Tuning a minibinder against an archaeal homing endonuclease domain

The starting design is an 86-residue minibinder that lays its beta sheet against a mostly helical patch on a DOD-type homing endonuclease domain-containing protein from a Micrarchaeota archaeon. All structures and binding effects here are computed predictions, not measurements.

Target sequence: MDKDLAYLLGAAGDAAITHRKSKGEYCIEFEQKNRRWLEDSIAPRILLVFGKTITVKRRKSGLFRARLYSKAAFLQFHRYKKNPSLVLEAGNEAKVCFVRGFFDAEGSAPKRKEGTQYRIQIYQKDRRVLKVISRIIKGFGIRAGNITNSRDVGQLPIRRKENVRKFARIIGCEHPDKSKALEKLCS

Starting binder: MEVVLPASFDRVLAELRREAPEARRTGERAFLLFTLELPSGQKVPVALLLKPDGDGTRVVVFMADGSEAEEAAVDRFIERIERALR

The predicted pose of the binder on its target:
Amino acid sequence: MDKDLAYLLGAAGDAAITHRKSKGEYCIEFEQKNRRWLEDSIAPRILLVFGKTITVKRRKSGLFRARLYSKAAFLQFHRYKKNPSLVLEAGNEAKVCFVRGFFDAEGSAPKRKEGTQYRIQIYQKDRRVLKVISRIIKGFGIRAGNITNSRDVGQLPIRRKENVRKFARIIGCEHPDKSKALEKLCS
Amino acid sequence: MEVVLPASFDRVLAELRREAPEARRTGERAFLLFTLELPSGQKVPVALLLKPDGDGTRVVVFMADGSEAEEAAVDRFIERIERALR
């Protein structure tokens, strides 16, 4: 598995893949509040992996989106979606990039540096994906908490200063806001 | 791989467009796809992201494998661009 494809698979989320049979359209969509993440992390990888340039557009909601129309790309994302465990067969660099892309898209770093808890959270409705992420990070020596549910969304916590620091060092992140938050937590 | 070139975004983009006229600009970002030839004769894709960085330009490099041969080929390309900017 290509490392940049792995990053894109991690970043794609549940609603990123659409096939409109009536129009013969195959679409992969990325959506985020942060336009710069889409431009600096997603667009260059789509260009490298698929040879296609995408344009980041603002939605009425104030979110930004990037769309790729490609049957070839759709089939690769669809294969992953049907069996997320395929990522476990990848090399270590692809596994790291998959988790990084996922955290950049769906993860949260705690805003508190003091008081109570160093904690990263990774969110996903598909529990199979969270189990894959949990196995990957544990394989790098990062302890993960139990997967819990809140309003149909699974949560995978990474708690304690030591584990958050390992995550930041081994996995890292590229999302501007989350990178800044992790730097503060690990300083 | 990231490199900061000591020239404005517009100057760096103009220089790169001489080599890759299909470079795409969106606001204060530019995107290029190159095919570089390795010493083995293998041709590999490399994507570049350009963005302003103070008075200079940051070039972020995306390589397929990140091999030593790919890095060397990218370094030679960047050095050529840097020389052209002087």
């Amino acid at each position: 598995m290509d490392k940049d494809l792995a990053y894109l698979l991690g970043a794609a989320g549940d609603a990123a893949i659409t096939h409109r049979k009536s129009k013969g359209e195959y679409c992969i969509e990325f959506e985020q509040k942060n336009r710069r993440w889409l431009e600096d992390s997603i667009a260059p990888r789509i260009l490298l992996v698929f040879g296609k340039t995408i344009t980041v557009k603002r939605r009425k909601s104030g979110l930004f989106r990037a769309r790729l129309y490609s049957k070839a790309a759709f089939l690769q994302f669809h294969r992953y979606k049907k069996n997320p465990s395929l990522v476990l067969e990848a090399g270590n660099e692809a596994k790291v990039c998959f988790v990084r892309g996922f955290f950049d898209a769906e993860g949260s770093a705690p805003k508190r540096k003091e008081g109570t808890q160093y904690r990263i959270q990774i969110y996903q409705k598909d529990r199979r994906v969270l189990k894959v992420i949990s196995r990957i990070i544990k394989g790098f020596g990062i302890r993960a908490g139990n997967i819990t549910n809140s309003r149909d969304v699974g949560q995978l916590p990474i708690r304690r200063k030591e584990n958050v620091r390992k995550f930041a060092r081994i996995i890292g992140c590229e999302h501007p806001d989350k990178s800044k938050a992790l730097e503060k937590l690990c300083s | 791989m990231e490199v900061v070139l000591p020239a404005s975004f517009d100057r760096v983009l103009a220089e790169l467009r001489r080599e890759a006229p299909e470079a795409r600009r969106t606001g204060e970002r530019a995107f290029l796809l190159f095919t570089l030839e390795l010493p083995s004769g293998q041709k590999v894709p490399v994507a570049l992201l350009l963005k302003p960085d103070g008075d200079g330009t940051r070039v972020v490099v995306f390589m397929a494998d990140g091999s030593e041969a790919e890095e060397a080929a990218v370094d030679r390309f960047i050095e050529r661009i840097e020389r052209a900017l002087r």

The binder's Phe31, Leu33, Pro45, Ala47, Leu49 and Phe62 cover a nonpolar ridge formed by target Ala43, Pro44, Leu47 and Leu48. Beside it, binder Arg29 and Lys51 form salt bridges with target Asp40. Each design makes replacements in the best binder so far, called the parent.

The first design carries p.Ala23Gly in strand 2, where alanine has no lasting contact with the target. It is predicted to improve binding and becomes the parent. Glycine has no lasting contact either, so the interface does not explain the gain.

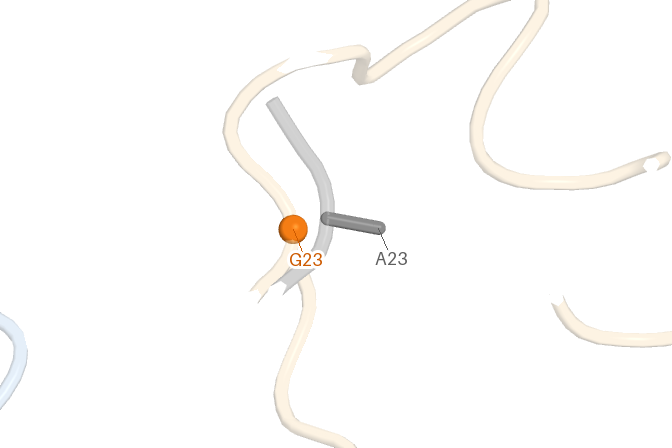
The p.Ala23Gly site, old residue in gray and new in orange, with no target residue (otherwise blue) near enough to draw. The close-ups each come from a single predicted structure, whose polar contacts are dashed; the text goes by what most predictions agree on, which may be fewer bonds.

In strand 4, p.Leu49Phe replaces a leucine resting on target Asp40 and Pro44. This is predicted to impair binding severely. No reliable bound arrangement emerges, perhaps because the rigid ring fits poorly here.

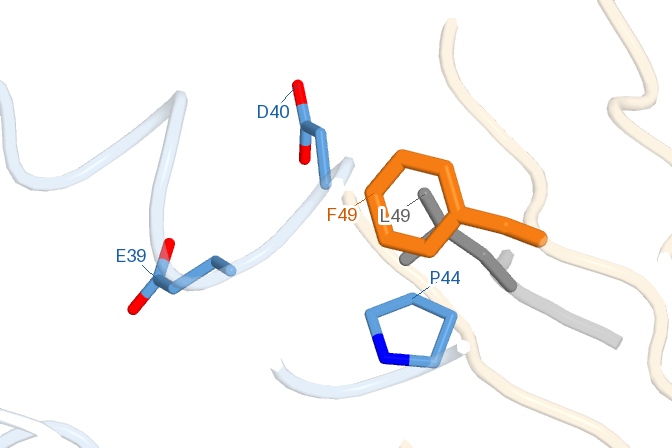
Binder p.Leu49Phe beside target Glu39, Asp40 and Pro44.

The next design combines p.Phe31Trp, p.Ala64Pro and p.Asp65Lys. Phe31, in strand 3, lies on target Glu39, Ala43 and Pro44. In a binder loop, Ala64 makes a backbone hydrogen bond to target Lys3, and Asp65 grazes Lys3 and Glu93. The combination is predicted to stabilize the complex, and all three replacements carry forward.

Trp31 keeps the packing and adds a hydrogen bond to the target's Glu39 backbone, something phenylalanine's ring cannot offer. Pro64 trades its hydrogen bond for packing against target Leu48, Lys65 only brushes Lys3, and binder Leu49 leaves target Pro44. Either new interaction could help, but neither is tested alone.

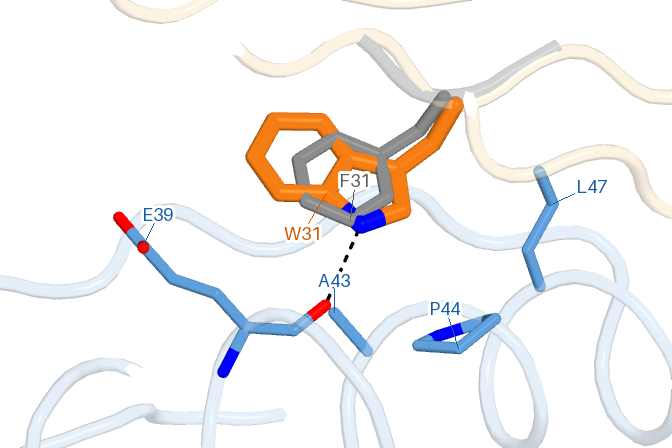
Binder p.Phe31Trp with target Glu39, Ala43, Pro44 and Leu47.

Another design joins p.Leu49Tyr, p.Phe62Trp and p.Met63Leu. Leu49 touches target Asp40, Phe62 in strand 5 covers target Pro44 and Arg45, and the backbone of loop residue Met63 hydrogen-bonds to target Lys3. The set is predicted to diminish binding. Tyr49 hydrogen-bonds to Asp40 and reaches Glu39 and Pro44, while Trp62 keeps its partners. However, the Lys3 bond and binder Arg29's salt bridge to Asp40 disappear, which may outweigh the gains.

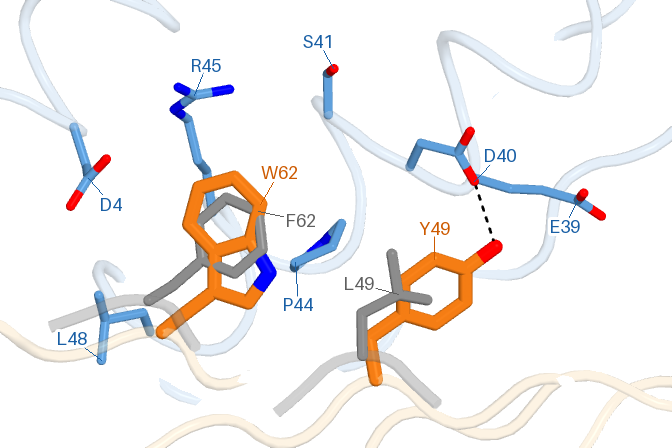
Binder p.Phe62Trp and p.Leu49Tyr near target Glu39, Asp40, Pro44 and Arg45.

With p.Trp31Gln and p.Phe62His, both aromatic residues on target Pro44 become more polar. This is predicted to destabilize the complex greatly. The binder cannot be placed with confidence, plausibly because the ridge loses nonpolar cover.

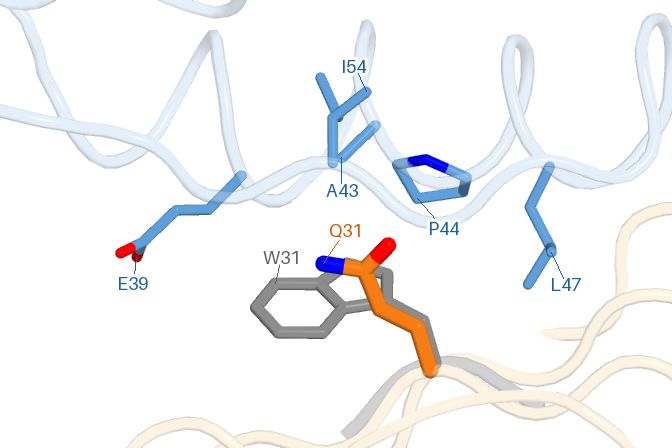
Binder p.Trp31Gln with target Glu39, Ala43, Pro44, Leu47 and Ile54.

Next come p.Trp31Glu, p.Pro45Lys and p.Glu79Arg. Trp31 spans target Glu39, Ala43 and Pro44, Pro45 in strand 4 meets target Leu48, and Glu79 in helix 2 has no steady target partner. Together they are predicted to impair binding sharply.

Glu31 touches target Leu47 in place of tryptophan's partners, and Lys45 only skims Leu48. Binder Ala47 loses target Leu47, although binder Arg29, Leu33 and Leu49 pick up contacts. Placing a carboxylate against nonpolar surface, near acidic Glu39, is a likely cost.

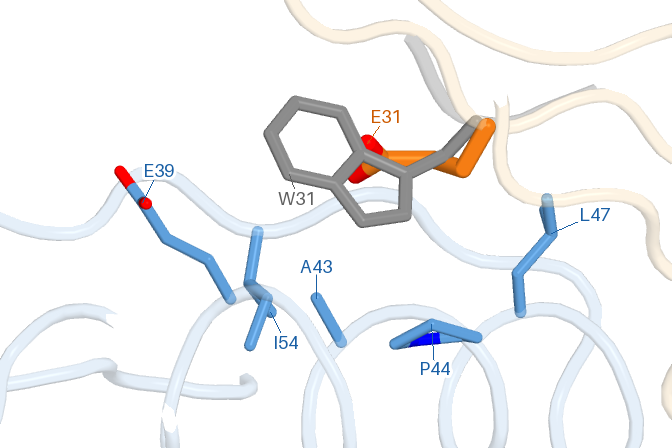
Binder p.Trp31Glu near target Glu39, Ala43, Pro44, Leu47 and Ile54.

The pair p.Ala47Leu and p.Lys65Glu alters a strand 4 alanine nestled against target Leu47 and Leu48, and a lysine that brushes target Lys3. It is predicted to diminish binding greatly, leaving no dependable model of the complex. Leucine may be too bulky here, though the charge reversal could contribute.

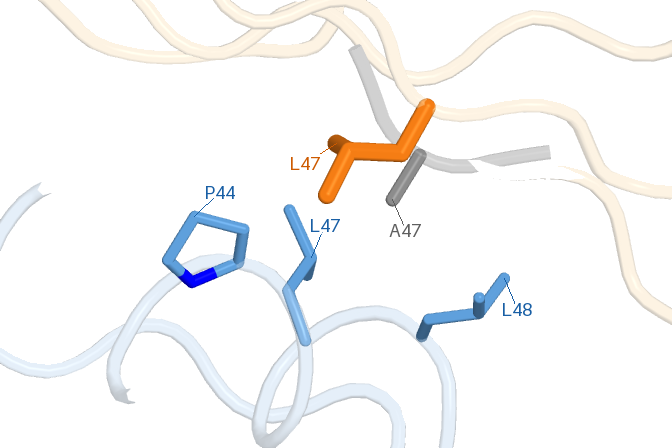
Binder p.Ala47Leu facing target Pro44, Leu47 and Leu48.

On its own, p.Phe62Asn swaps the ring on target Pro44 and Arg45 for a small amide. The replacement is predicted to destabilize the complex severely. The binder's placement becomes uncertain, suggesting that the ring is an anchor.

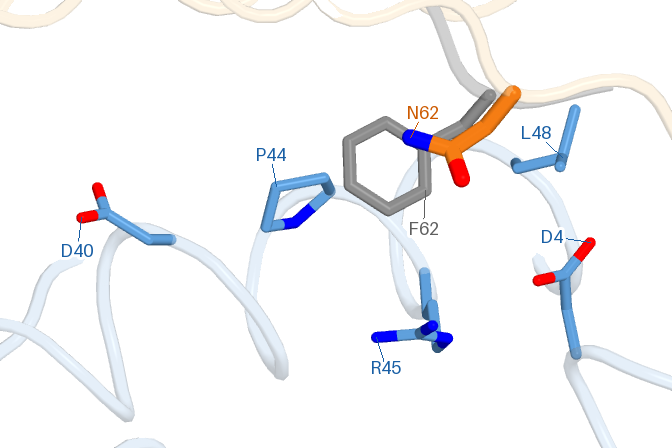
Binder p.Phe62Asn among target Asp4, Asp40, Pro44, Arg45 and Leu48.

A design with p.Trp31Asn, p.Pro45Lys and p.Gly66Met changes the tryptophan bonded to target Glu39, the proline on target Leu48, and a loop glycine with no persistent contact. It is predicted to leave binding about the same, so the parent stays.

Asn31 retains only target Pro44, Lys45 grazes Leu48, and Met66 finds no steady partner. Binder Leu33 gains target Leu48 as binder Ala47 loses target Leu47. These contacts do not explain the tolerance, but evidently neither Trp31 nor Pro45 is essential in every setting.

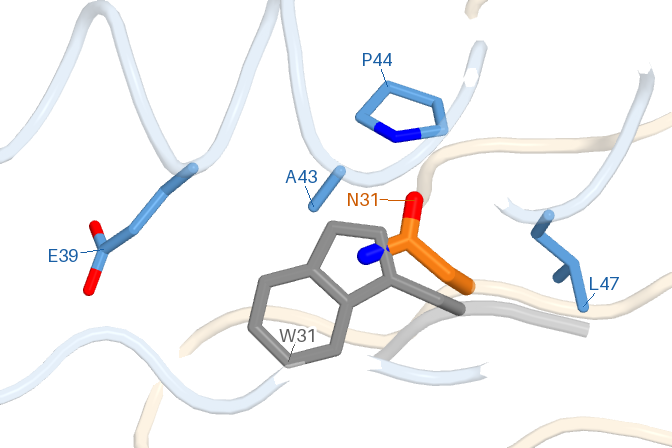
Binder p.Trp31Asn with target Glu39, Ala43, Pro44 and Leu47.

In strand 3, p.Leu33Tyr replaces a leucine lying against target Leu47. It is predicted to impair binding heavily. The binder shifts: Tyr33 meets target Thr53, binder Arg24 leaves Thr53 for target Glu39, and Trp31 moves its hydrogen bond to target Asp40. The larger ring probably cannot fit the original arrangement.

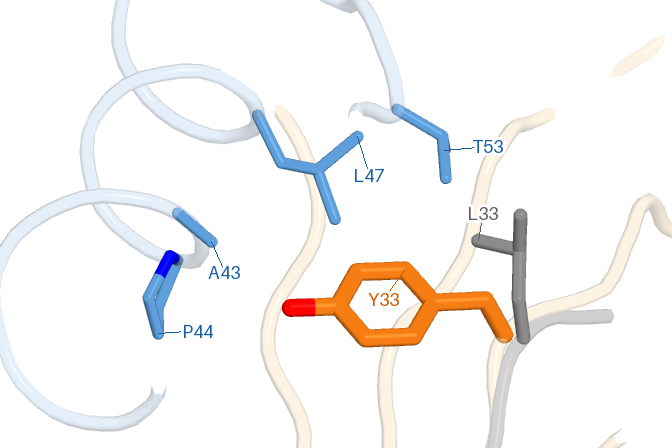
Binder p.Leu33Tyr, with the old binder overlaid on the new pose, near target Ala43, Pro44, Leu47 and Thr53.

The replacements p.Arg24Ala, p.Pro45Val and p.Leu49Tyr arrive together. In the parent, Arg24 of strand 2 hydrogen-bonds to target Thr53 and Thr55, while Pro45 and Leu49 touch target Leu48 and Asp40, respectively. The design is predicted to destabilize the complex markedly and yields no trustworthy structure. Blame cannot be assigned, although every design with a ring at position 49 has fared worse than its parent.

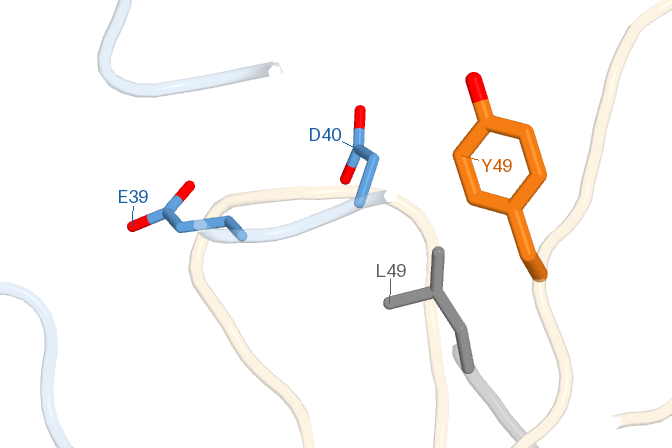
Binder p.Leu49Tyr beside target Glu39 and Asp40.

With p.Phe62Leu, the side chain over target Pro44 and Arg45 stays hydrophobic but is no longer aromatic. This is predicted to diminish binding steeply. No convincing placement is found, so greasiness alone seems insufficient.

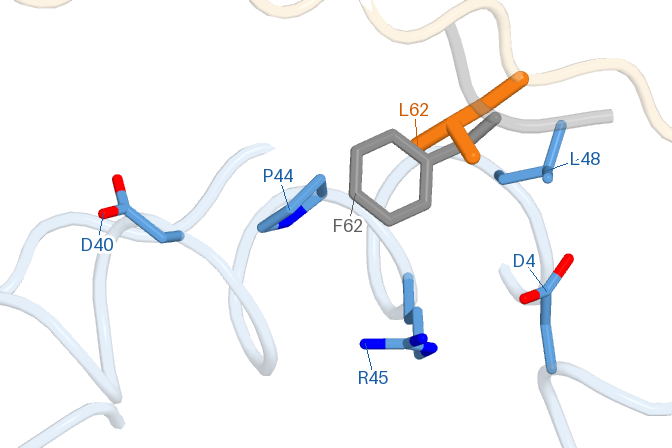
Binder p.Phe62Leu among target Asp4, Asp40, Pro44, Arg45 and Leu48.

At the same contact, p.Phe62Ile introduces a beta-branched side chain. It is predicted to impair binding severely, again without a reliable structure. Phenylalanine's broad, flat face probably suits the target's proline ring and arginine chain better than either branched shape.

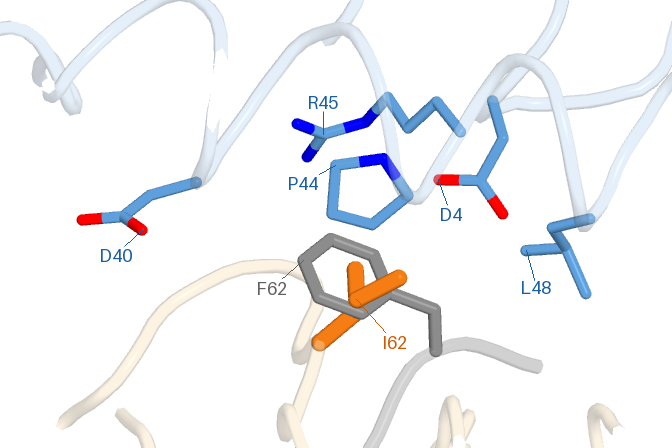
Binder p.Phe62Ile among target Asp4, Asp40, Pro44, Arg45 and Leu48.

The pair p.Arg24Leu and p.Glu28Asp changes the arginine bonded to target Thr53 and Thr55, and a loop glutamate without a steady partner. It is predicted to boost binding, and this design becomes the parent. Leu24 gives up the hydrogen bonds but still rests on Thr53, while Asp28 forms a salt bridge with target Arg36. That bridge may offset repulsion between Arg36 and nearby binder Arg29, though the two replacements are not separated.

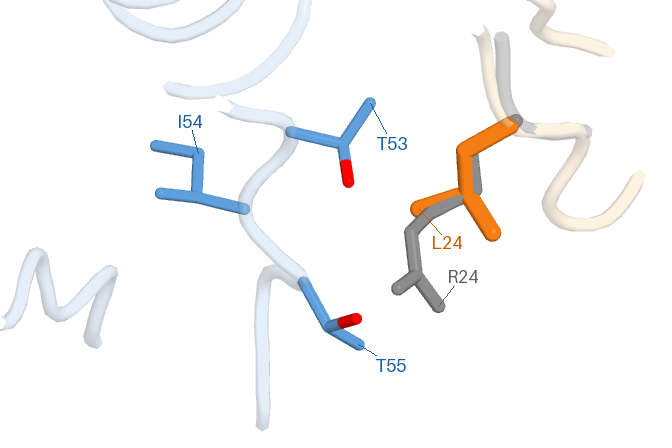
Binder p.Arg24Leu beside target Thr53, Ile54 and Thr55.

The replacement p.Leu33Met puts a longer, unbranched chain where leucine meets target Leu47. It is predicted to destabilize the complex. Met33 reaches both Leu47 and Leu48 of the target, but its flexibility may cost more than that reach provides.

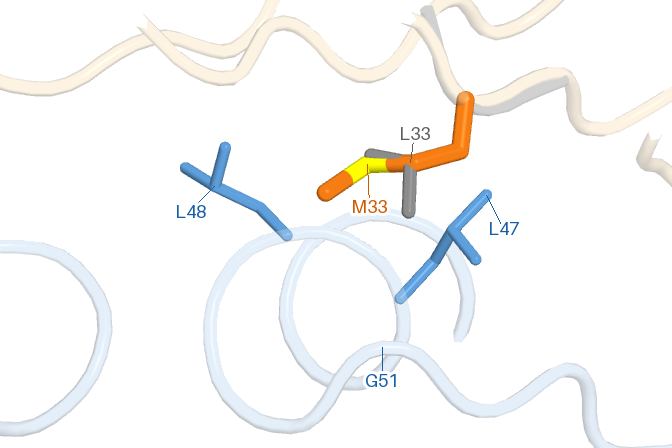
Binder p.Leu33Met with target Leu47, Leu48 and Gly51.

Taken alone, p.Met63Leu changes the loop residue whose backbone hydrogen-bonds to target Lys3. Predicted binding is essentially unchanged, and the parent is kept. The bond survives, as suits a backbone interaction. This suggests that the earlier setback involving Leu63 owes more to Tyr49, Trp62 or the combination.

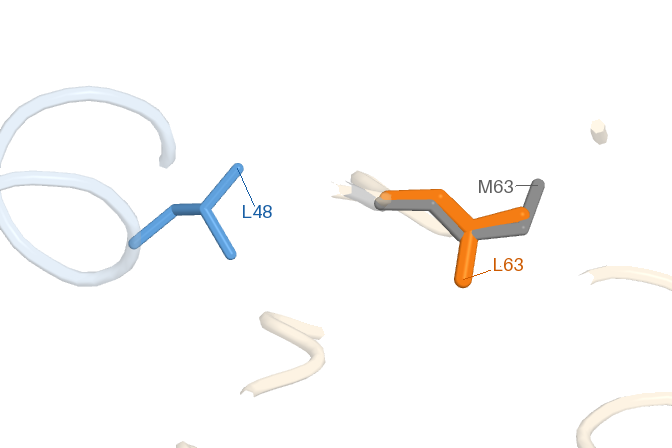
Binder p.Met63Leu near target Leu48.

The best design overall carries p.Ala23Gly, p.Arg24Leu, p.Glu28Asp, p.Phe31Trp, p.Ala64Pro and p.Asp65Lys. Together these are predicted to improve binding greatly over the start, with a confidently modelled interface.

Final binder: MEVVLPASFDRVLAELRREAPEGLRTGDRAWLLFTLELPSGQKVPVALLLKPDGDGTRVVVFMPKGSEAEEAAVDRFIERIERALR

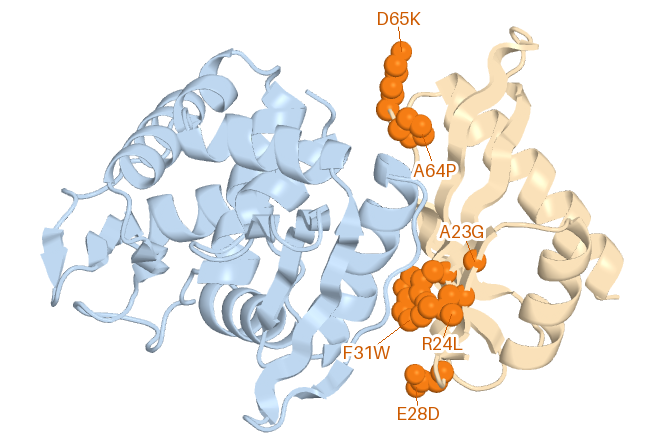
The final complex, with the target pale blue, the binder pale orange and side chains that differ from the start as orange spheres.

The predictions favor a sheet that fits closely over the target's Pro44, Leu47 and Leu48. On the binder, Phe62 is the clearest requirement, since smaller polar and aliphatic substitutes are all very costly. Leucine is preferred at 33 and 49, and a small residue probably belongs at 47. Tryptophan at 31 offers both packing and a hydrogen bond, although asparagine is tolerated in one combination.

Around that core, the favored binder sets Arg29 and Lys51 against target Asp40, Asp28 against target Arg36, Leu24 on target Thr53, Pro45 and Pro64 on target Leu48, and the backbone of residue 63 against target Lys3. The predictions argue against rings at binder positions 33 and 49, against losing the ring at 62 and, less certainly, against an acid at 31 or extra bulk at 47.